A tryptophan in a loop, with arginines nearby in the sequence, marks the site on this helix-turn-helix protein from Saccharothrix. Every structure and outcome here was computed, and none was measured.

Target sequence: MDYDLAAWRRLAKLAVDRRNHHGWSQADVAARGGVSLDTVQSIESARREKYWPRTLRRYERGMLWAPNSVEAVLEGRHATALEGDPPNRAGTPRPMVSDPVSTAQALKMLRAVRAAFGRPAFEAALAELRAELDAEGDEAHGASGLH

Starting minibinder, 93 residues: SLIDLAANSLLWLNIAQQYYDLENRPRLSPAQRRRKRELGRERDQKADEVLAAAKAVVRSPEQIDRFMRAVQDLVVDDRVLDALQRILRRALQ

In silico complex, binder last:
Amino acid sequence: MDYDLAAWRRLAKLAVDRRNHHGWSQADVAARGGVSLDTVQSIESARREKYWPRTLRRYERGMLWAPNSVEAVLEGRHATALEGDPPNRAGTPRPMVSDPVSTAQALKMLRAVRAAFGRPAFEAALAELRAELDAEGDEAHGASGLH
Amino acid sequence: SLIDLAANSLLWLNIAQQYYDLENRPRLSPAQRRRKRELGRERDQKADEVLAAAKAVVRSPEQIDRFMRAVQDLVVDDRVLDALQRILRRALQ
């Protein structure tokens, strides 16, 4: 759903007012939600009118808003504040993608390929990879399962 | 192959996120500025590999939309997601 600039400016004002009311910096919101500082700055300046949905869910966590509060505000309704202790300058969740690449990140990427291209194509690709690895002759390690 | 797409996309996401982590800092040391330039070049080189892998397997915008929806959790920065989507869409030319 496309929202007009007035809706995004309304969200921006509400966000700034809430952050200032709680004494949070933009960096505090970014860290708590696991979003980039640029995202927080962009929302508060109404510079962008399109965000990935996961980014908005993370931003809401940083603002201590219930999921979908951003859309509610853009639609002219109210954000739903989460009750609880005032947040401190809590540590930032790290992005899953980092250097070096972890097994968990690799598995998530493989699941993304499966979701995009379907199970039969994905299974064929895995069989092809297994055959390639077996042919490379490094058999001391080739018996390991995917478990 | 799909495995090539997966591997190249994950490596590209890693490089791009590191680039934007440095871009987000208010100040960079000379070593960090050199690293950021190096990451930019590596990102651009890996983008060509992602495009090549994508051309081999991507056949529809719907595949791209499903892929992008599934990878959102791998990175923090929307600019990284936007750039990956543009690369994948180029594969459909």
């Amino acid at each position: 759903m496309d929202y007009d600039l007035a809706a995004w400016r309304r969200l921006a004002k509400l966000a700034v007012d809430r952050r200032n009311h709680h004494g949070w910096s933009q960096a505090d919101v970014a860290a708590r939600g696991g979003v980039s500082l640029d995202t927080v700055q962009s929302i508060e300046s109404a510079r962008r009118e399109k965000y990935w949905p996961r980014t908005l869910r993370r931003y809401e966590r940083g603002m201590l808003w219930a999921p979908n509060s951003v859309e509610a505000v853009l639609e002219g309704r109210h954000a739903t504040a989460l009750e609880g202790d005032p947040p401190n300058r809590a540590g930032t969740p790290r992005p899953m993608v980092s250097d070096p690449v972890s097994t968990a990140q690799a598995l998530k990427m493989l699941r993304a390929v499966r979701a995009a291209f379907g199970r039969p194509a994905f299974e064929a690709a895995l069989a092809e990879l297994r055959a390639e690895l077996d042919a490379e002759g490094d058999e001391a390690h080739g018996a390991s399962g995917l478990h | 192959s799909l495995i090539d797409l997966a591997a190249n996309s994950l490596l590209w996401l890693n490089i791009a996120q590191q680039y934007y982590d440095l871009e987000n800092r208010p100040r960079l040391s000379p070593a960090q500025r050199r690293r950021k330039r190096e990451l930019g070049r590596e990102r651009d080189q890996k983008a060509d590999e992602v495009l090549a892998a994508a051309k081999a397997v991507v056949r529809s915008p719907e595949q791209i939309d499903r892929f992008m929806r599934a990878v959102q959790d791998l990175v923090v920065d929307d600019r990284v997601l936007d750039a990956l989507q543009r690369i994948l869409r180029r594969a459909l030319q």

At the start, binder helices 1 and 3 lay against the target's largely hydrophobic Met109, Ala112, Val113 and Phe117. The end of helix 3, the following loop and helix 4 met the target's Trp52, Arg54 and Arg58. All substitutions were in the binder.

The first trial, Leu81Phe/Asp82Glu, was expected to hurt. In helix 4, Leu81 had packed on the target's Trp52 and Asp82 had hydrogen-bonded to it. Neither larger replacement kept a steady contact, and the pose shifted, taking binder Met68 and Gln72 off the tryptophan too.

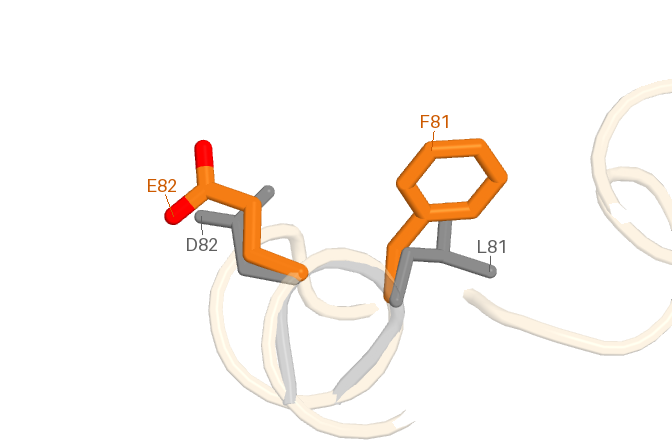
Leu81Phe/Asp82Glu, with the old binder overlaid on the new pose, old side chains gray and new ones orange; no target residue (otherwise blue) is near enough to appear. These views use one predicted model apiece and draw its polar contacts as dashes; the text follows the consensus of the predictions, so the two can differ.

Leu2His/Val58Ala/Asp73Thr/Asp82Ser made binding far less likely, by the model. His2 kept most of the leucine's contacts, but Ala58 only grazed the target's Phe117. Neutral Thr73 gave up salt bridges to target Arg54, Arg58 and Lys108, and Ser82 lost the hydrogen bond to target Trp52.

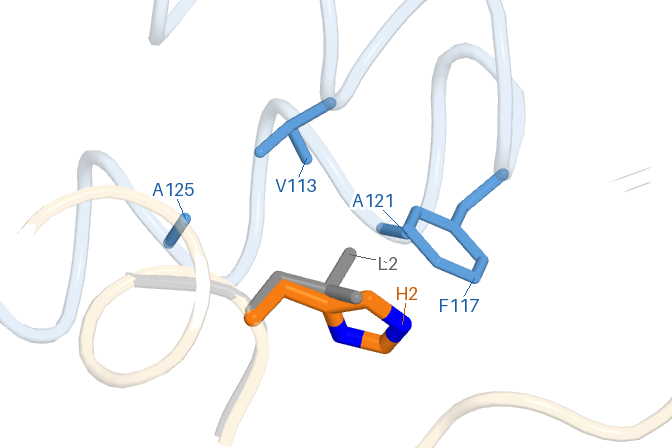
Leu2His, with the old binder overlaid on the new pose, beside target Val113, Phe117, Ala121 and Ala125.

Leu2Met/Ala6Leu was expected to hurt badly. In helix 1, Leu2 had rested on target Val113, Phe117, Ala121 and Ala125, while Ala6 lightly brushed target Met109, Leu110 and Val113. The variant could not be placed reliably, so its contacts offered no explanation.

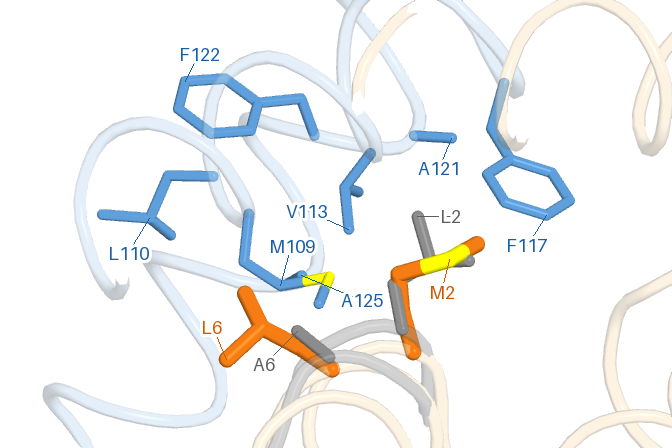
Leu2Met/Ala6Leu near target Met109, Leu110, Val113, Phe117 and Ala125.

With Ile3Val/Ala6Leu/Val71Leu/Val76Leu, binding was again far less likely in the model, and the pose was uncertain. Ile3 had touched target Ala125 and Leu129, Val71 target Met109, and Val76 target Val35. All the replacements were hydrophobic, so size or shape was probably at issue.

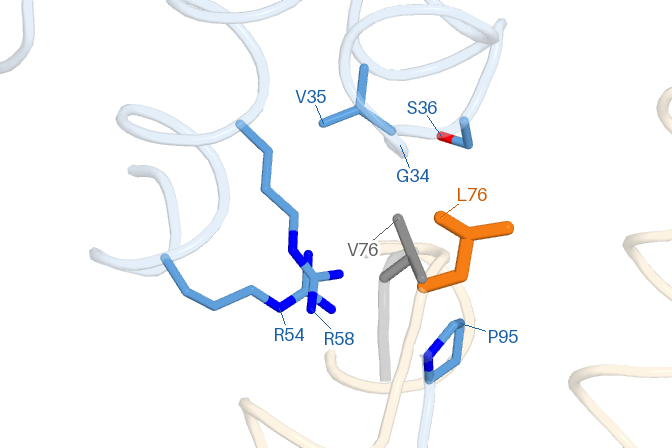
Val76Leu near target Val35, Ser36, Arg54 and Arg58.

Ala6Leu/Gln63Ile was predicted to hurt. Leu6 did pack against target Met109, Leu110 and Val113, and Ile63 stayed on target Phe117, but binder Val58 and Arg66 lost packing nearby. Every variant with Leu6 fared worse, suggesting limited room, although it was never tested alone. The starting design remained the running best.

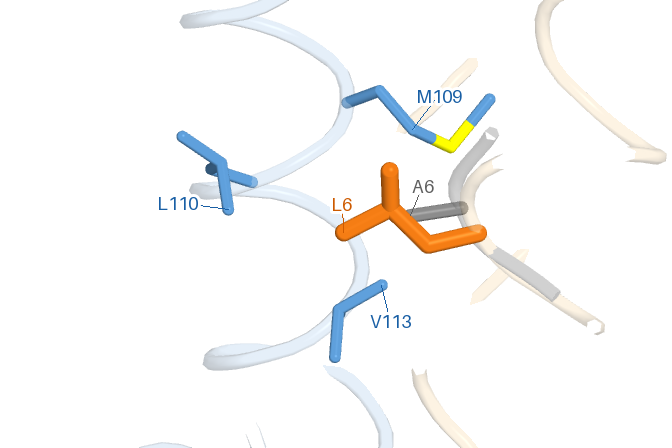
Ala6Leu against target Met109, Leu110 and Val113.

The model judged Asn14Ser/Phe67Trp/Ala70Gln/Gln85Arg far less likely to bind, and found no dependable pose. Asn14 had hydrogen-bonded to the target's Ser98 backbone, and Gln85 had lain on its Trp52. In helix 3, Ala70 had touched target Ala112, and Phe67 had covered target Met109, Ala112, Val113 and Ala116, where an indole may be too bulky.

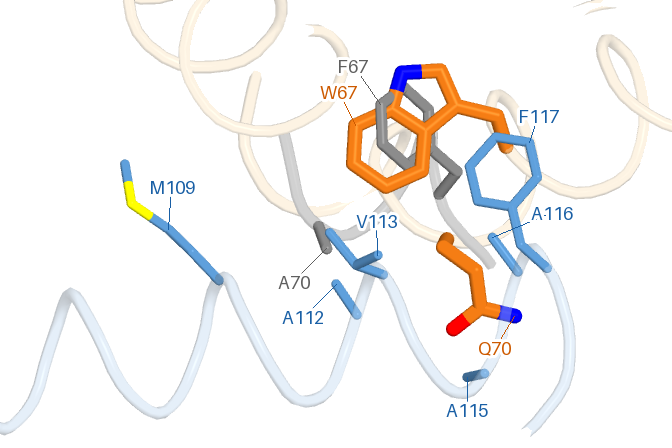
Phe67Trp/Ala70Gln near target Met109, Ala112, Val113 and Ala116.

Ala70Gln/Leu74Phe/Val75Asp/Arg79Glu was expected to help, and became the running best. In the loop after helix 3, Val75 had offered the target's Arg58 only a backbone hydrogen bond, whereas Asp75 formed salt bridges with it and with target Arg94. Phe74 kept target Gln105 and Lys108 while trading Val97 for Met109. Gln70 extended to target Ala115, and Glu79 left target Asp38. An acid facing arginines plausibly contributed, but no substitution was isolated.

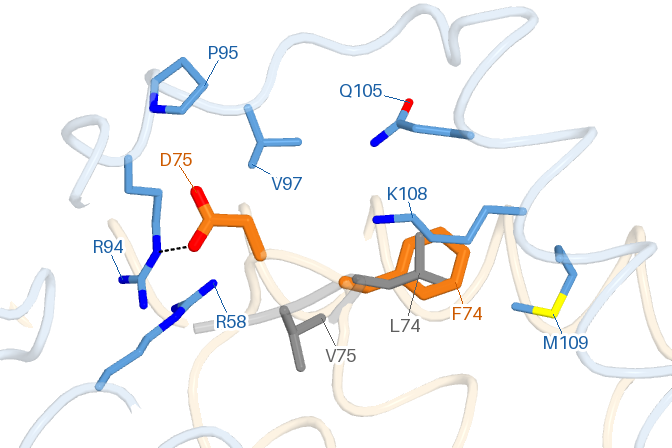
Leu74Phe/Val75Asp among target Arg58, Arg94, Gln105, Lys108 and Met109.

Ser9Ala/Glu49Asp left the predicted chance of binding about the same and was not kept. Ala9 packed on the target's Met109 as serine had, so the hydroxyl seemed dispensable. Position 49, in helix 2, had no steady target contact in either form.

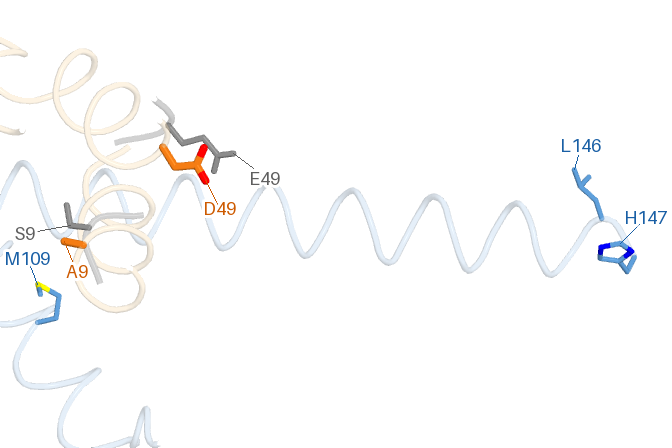
Ser9Ala/Glu49Asp with target Met109, Leu146 and His147.

Leu2Phe/Gln17Glu/Val76Glu/Leu81Tyr was expected to hurt greatly. Phe2 kept the leucine's partners, but Glu17 left target Val97, Glu76 lost a backbone hydrogen bond to target Arg54, and Tyr81 came off target Trp52. As in the first trial, an aromatic ring at 81 accompanied a shifted pose.

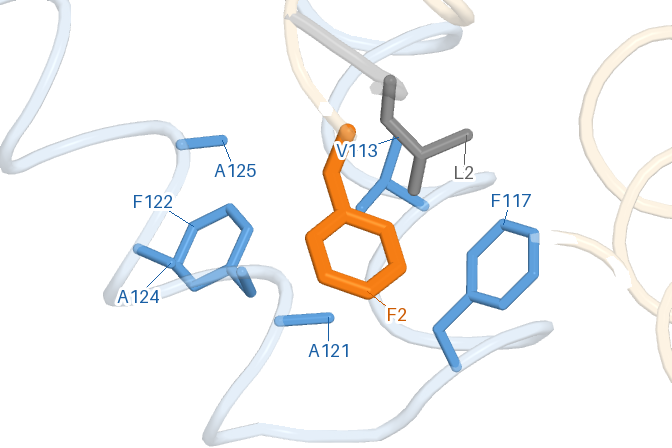
Leu2Phe beside target Val113, Phe117 and Ala121.

For Leu2Glu/Met68Phe/Asp77Glu/Leu81Ala, the model made binding far less likely. Glu2 put a charge against the hydrophobic surface at target Phe117, and Glu77 lost a salt bridge to target Arg94. Phe68 and Ala81 both left target Trp52, and the pose moved. Smaller and larger residues at 81 had now lost that contact, hinting at a close fit for leucine.

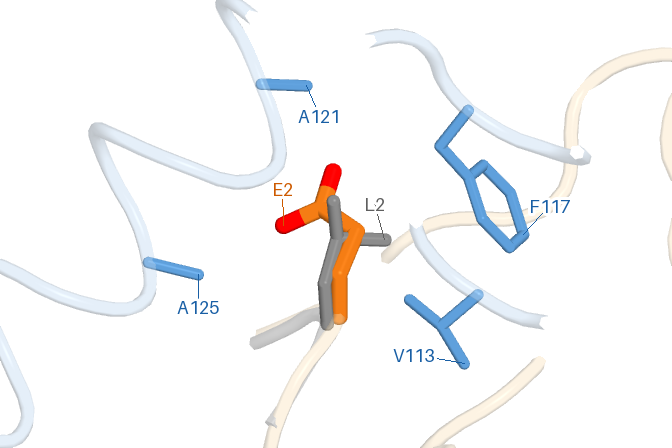
Leu2Glu, with the old binder overlaid on the new pose, beside target Val113, Phe117, Ala121 and Ala125.

Lys46Gly/Phe74Leu was predicted to hurt. Restoring leucine at 74 gained a backbone hydrogen bond to target Arg54 but gave up target Met109, consistent with the ring being useful. However, glycine at 46, though without steady target contact, could have destabilized helix 2.

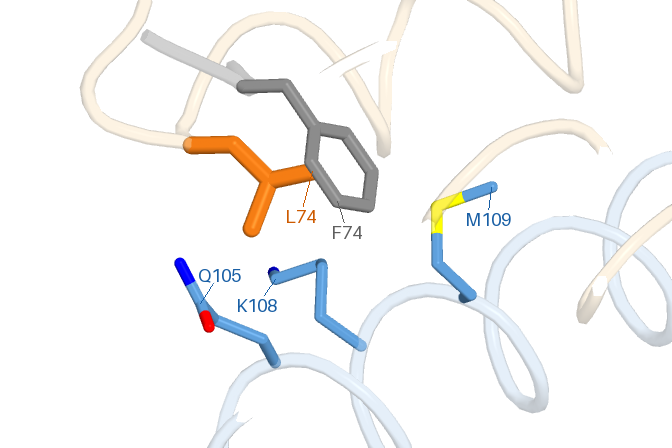
Phe74Leu beside target Gln105, Lys108 and Met109.

Tyr20Arg/Asn24Thr was far more likely to bind, by the model, and took over as the running best. Neither helix 1 position had been in steady contact with the target. Now Arg20 formed a salt bridge with target Asp38, despite the like charge of target Arg47 nearby, and Thr24 packed on the same aspartate. Binder Asp73 also regained its salt bridge to target Arg54, though binder Asp78 lost one. Together, the substitutions appeared to add an anchor at Asp38.

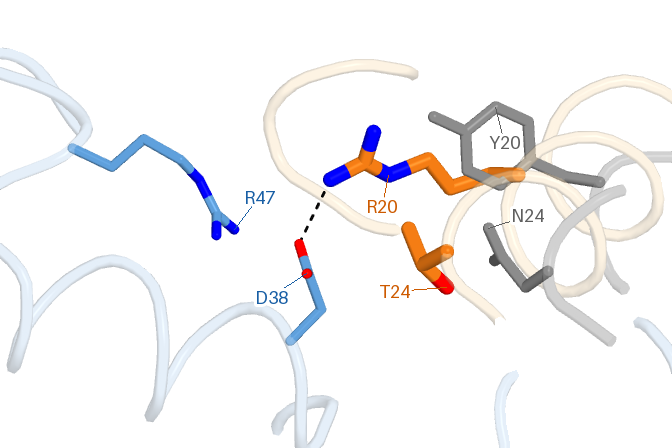
Tyr20Arg/Asn24Thr with target Asp38 and Arg47.

Gln17Asn/Phe67Arg/Phe74Arg/Asp78Tyr was expected to hurt severely, and yielded no trustworthy pose. Gln17 had no steady contact by then, but both phenylalanines had packed on target Met109, a poor partner for charged side chains. Asp78 had hydrogen-bonded to target Thr55 and the Trp52 backbone, which a bulky tyrosine would probably struggle to reproduce.

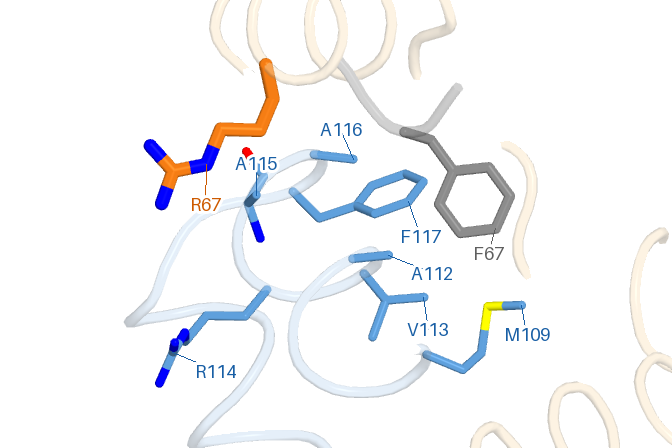
Phe67Arg, with the variant overlaid on the earlier pose, near target Met109, Ala112, Val113 and Ala116.

Binding became far less likely, by the model, with Arg66Tyr/Gln72Arg. Tyr66 still touched the target's Ala116 but lost the hydrogen bond to its backbone. Gln72 had packed on target Trp52 and Arg54 and bonded to the latter's backbone; Arg72 held neither, perhaps through charge repulsion. The pose shifted, and binder Arg20 lost its salt bridge.

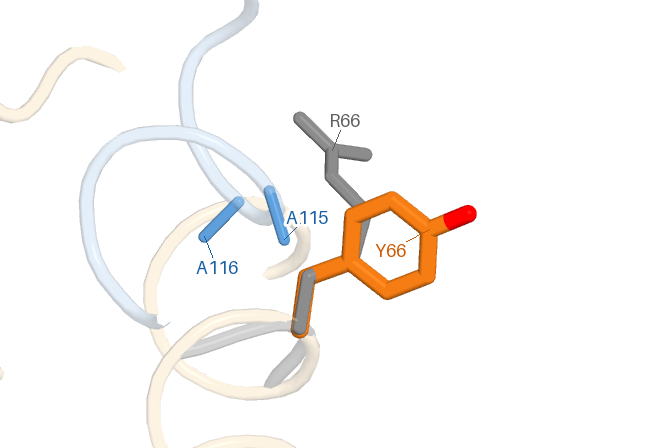
Arg66Tyr, with the old binder overlaid on the new pose, beside target Ala115 and Ala116.

Asn14Lys/Thr24Lys/Phe67Ile/Glu79Thr was also expected to hurt badly. Lys14 gained a hydrogen bond to the target's Asp99 backbone, but Ile67 reached only target Ala116 and Phe117, losing Met109, Ala112 and Val113. Thr79 lost the salt bridge that Glu79 had by then formed with target Arg48. Lys24, despite its complementary charge, did not hold target Asp38, and binder Arg20 let go of it too.

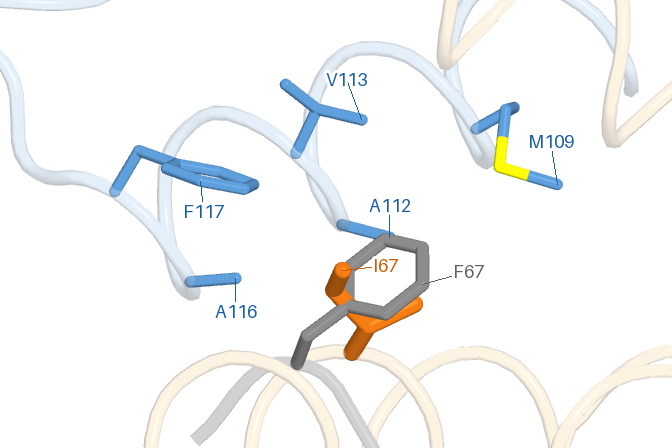
Phe67Ile near target Met109, Ala112, Val113, Ala116 and Phe117.

Val57Tyr/Gln63Met made no clear difference to predicted binding and was not kept. Both positions packed on the target's Phe117 before and after, suggesting that this edge tolerated varied side chains.

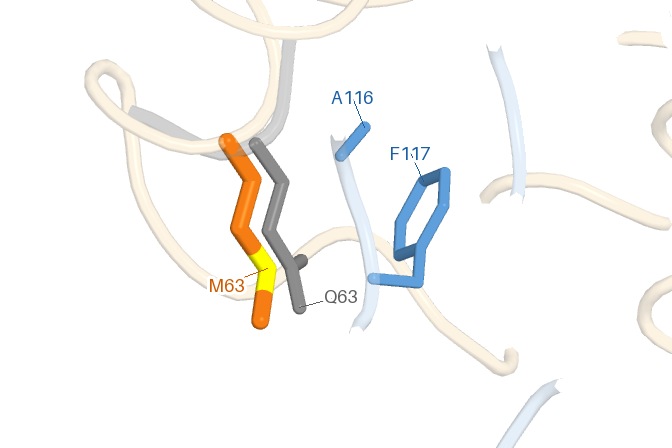
Gln63Met beside target Ala116 and Phe117.

The best design overall carried Tyr20Arg/Asn24Thr/Ala70Gln/Leu74Phe/Val75Asp/Arg79Glu. It had a confidently modelled interface and was far more likely to bind than the start, by the model.

Final sequence: SLIDLAANSLLWLNIAQQYRDLETRPRLSPAQRRRKRELGRERDQKADEVLAAAKAVVRSPEQIDRFMRQVQDFDVDDEVLDALQRILRRALQ

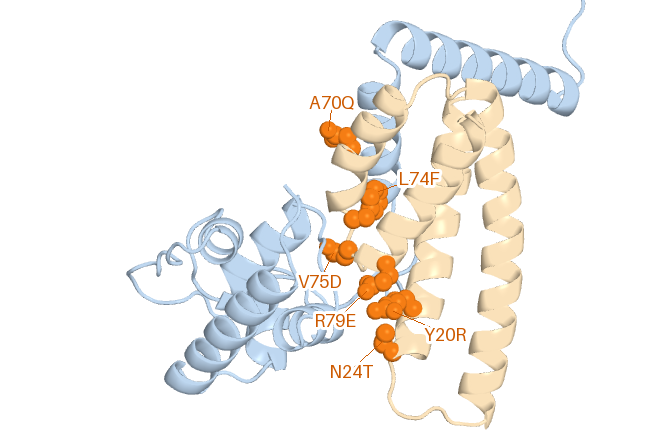
The final complex, target pale blue and binder pale orange, with side chains that differ from the start as orange spheres.

For this target, the predictions favored a closely fitted hydrophobic face over Met109 through Phe117, with binder Leu2 and Leu10, a small residue at 6, and phenylalanine at 67 and probably 74. Around the target's Trp52 they favored keeping binder Met68, Gln72, Asp78, Leu81 and Asp82. They also favored matched charges: binder Asp73, Asp75 and Glu79 facing target Arg54, Arg58 and Arg48, and binder Arg20 with Thr24 at target Asp38. Positions 9, 57 and 63 looked tolerant. Although substitutions were only tested in groups, the predictions argued against extra bulk at 6, replacing Phe67, charges on the hydrophobic face, a positive charge at 72, and resizing the side chains that hold Trp52.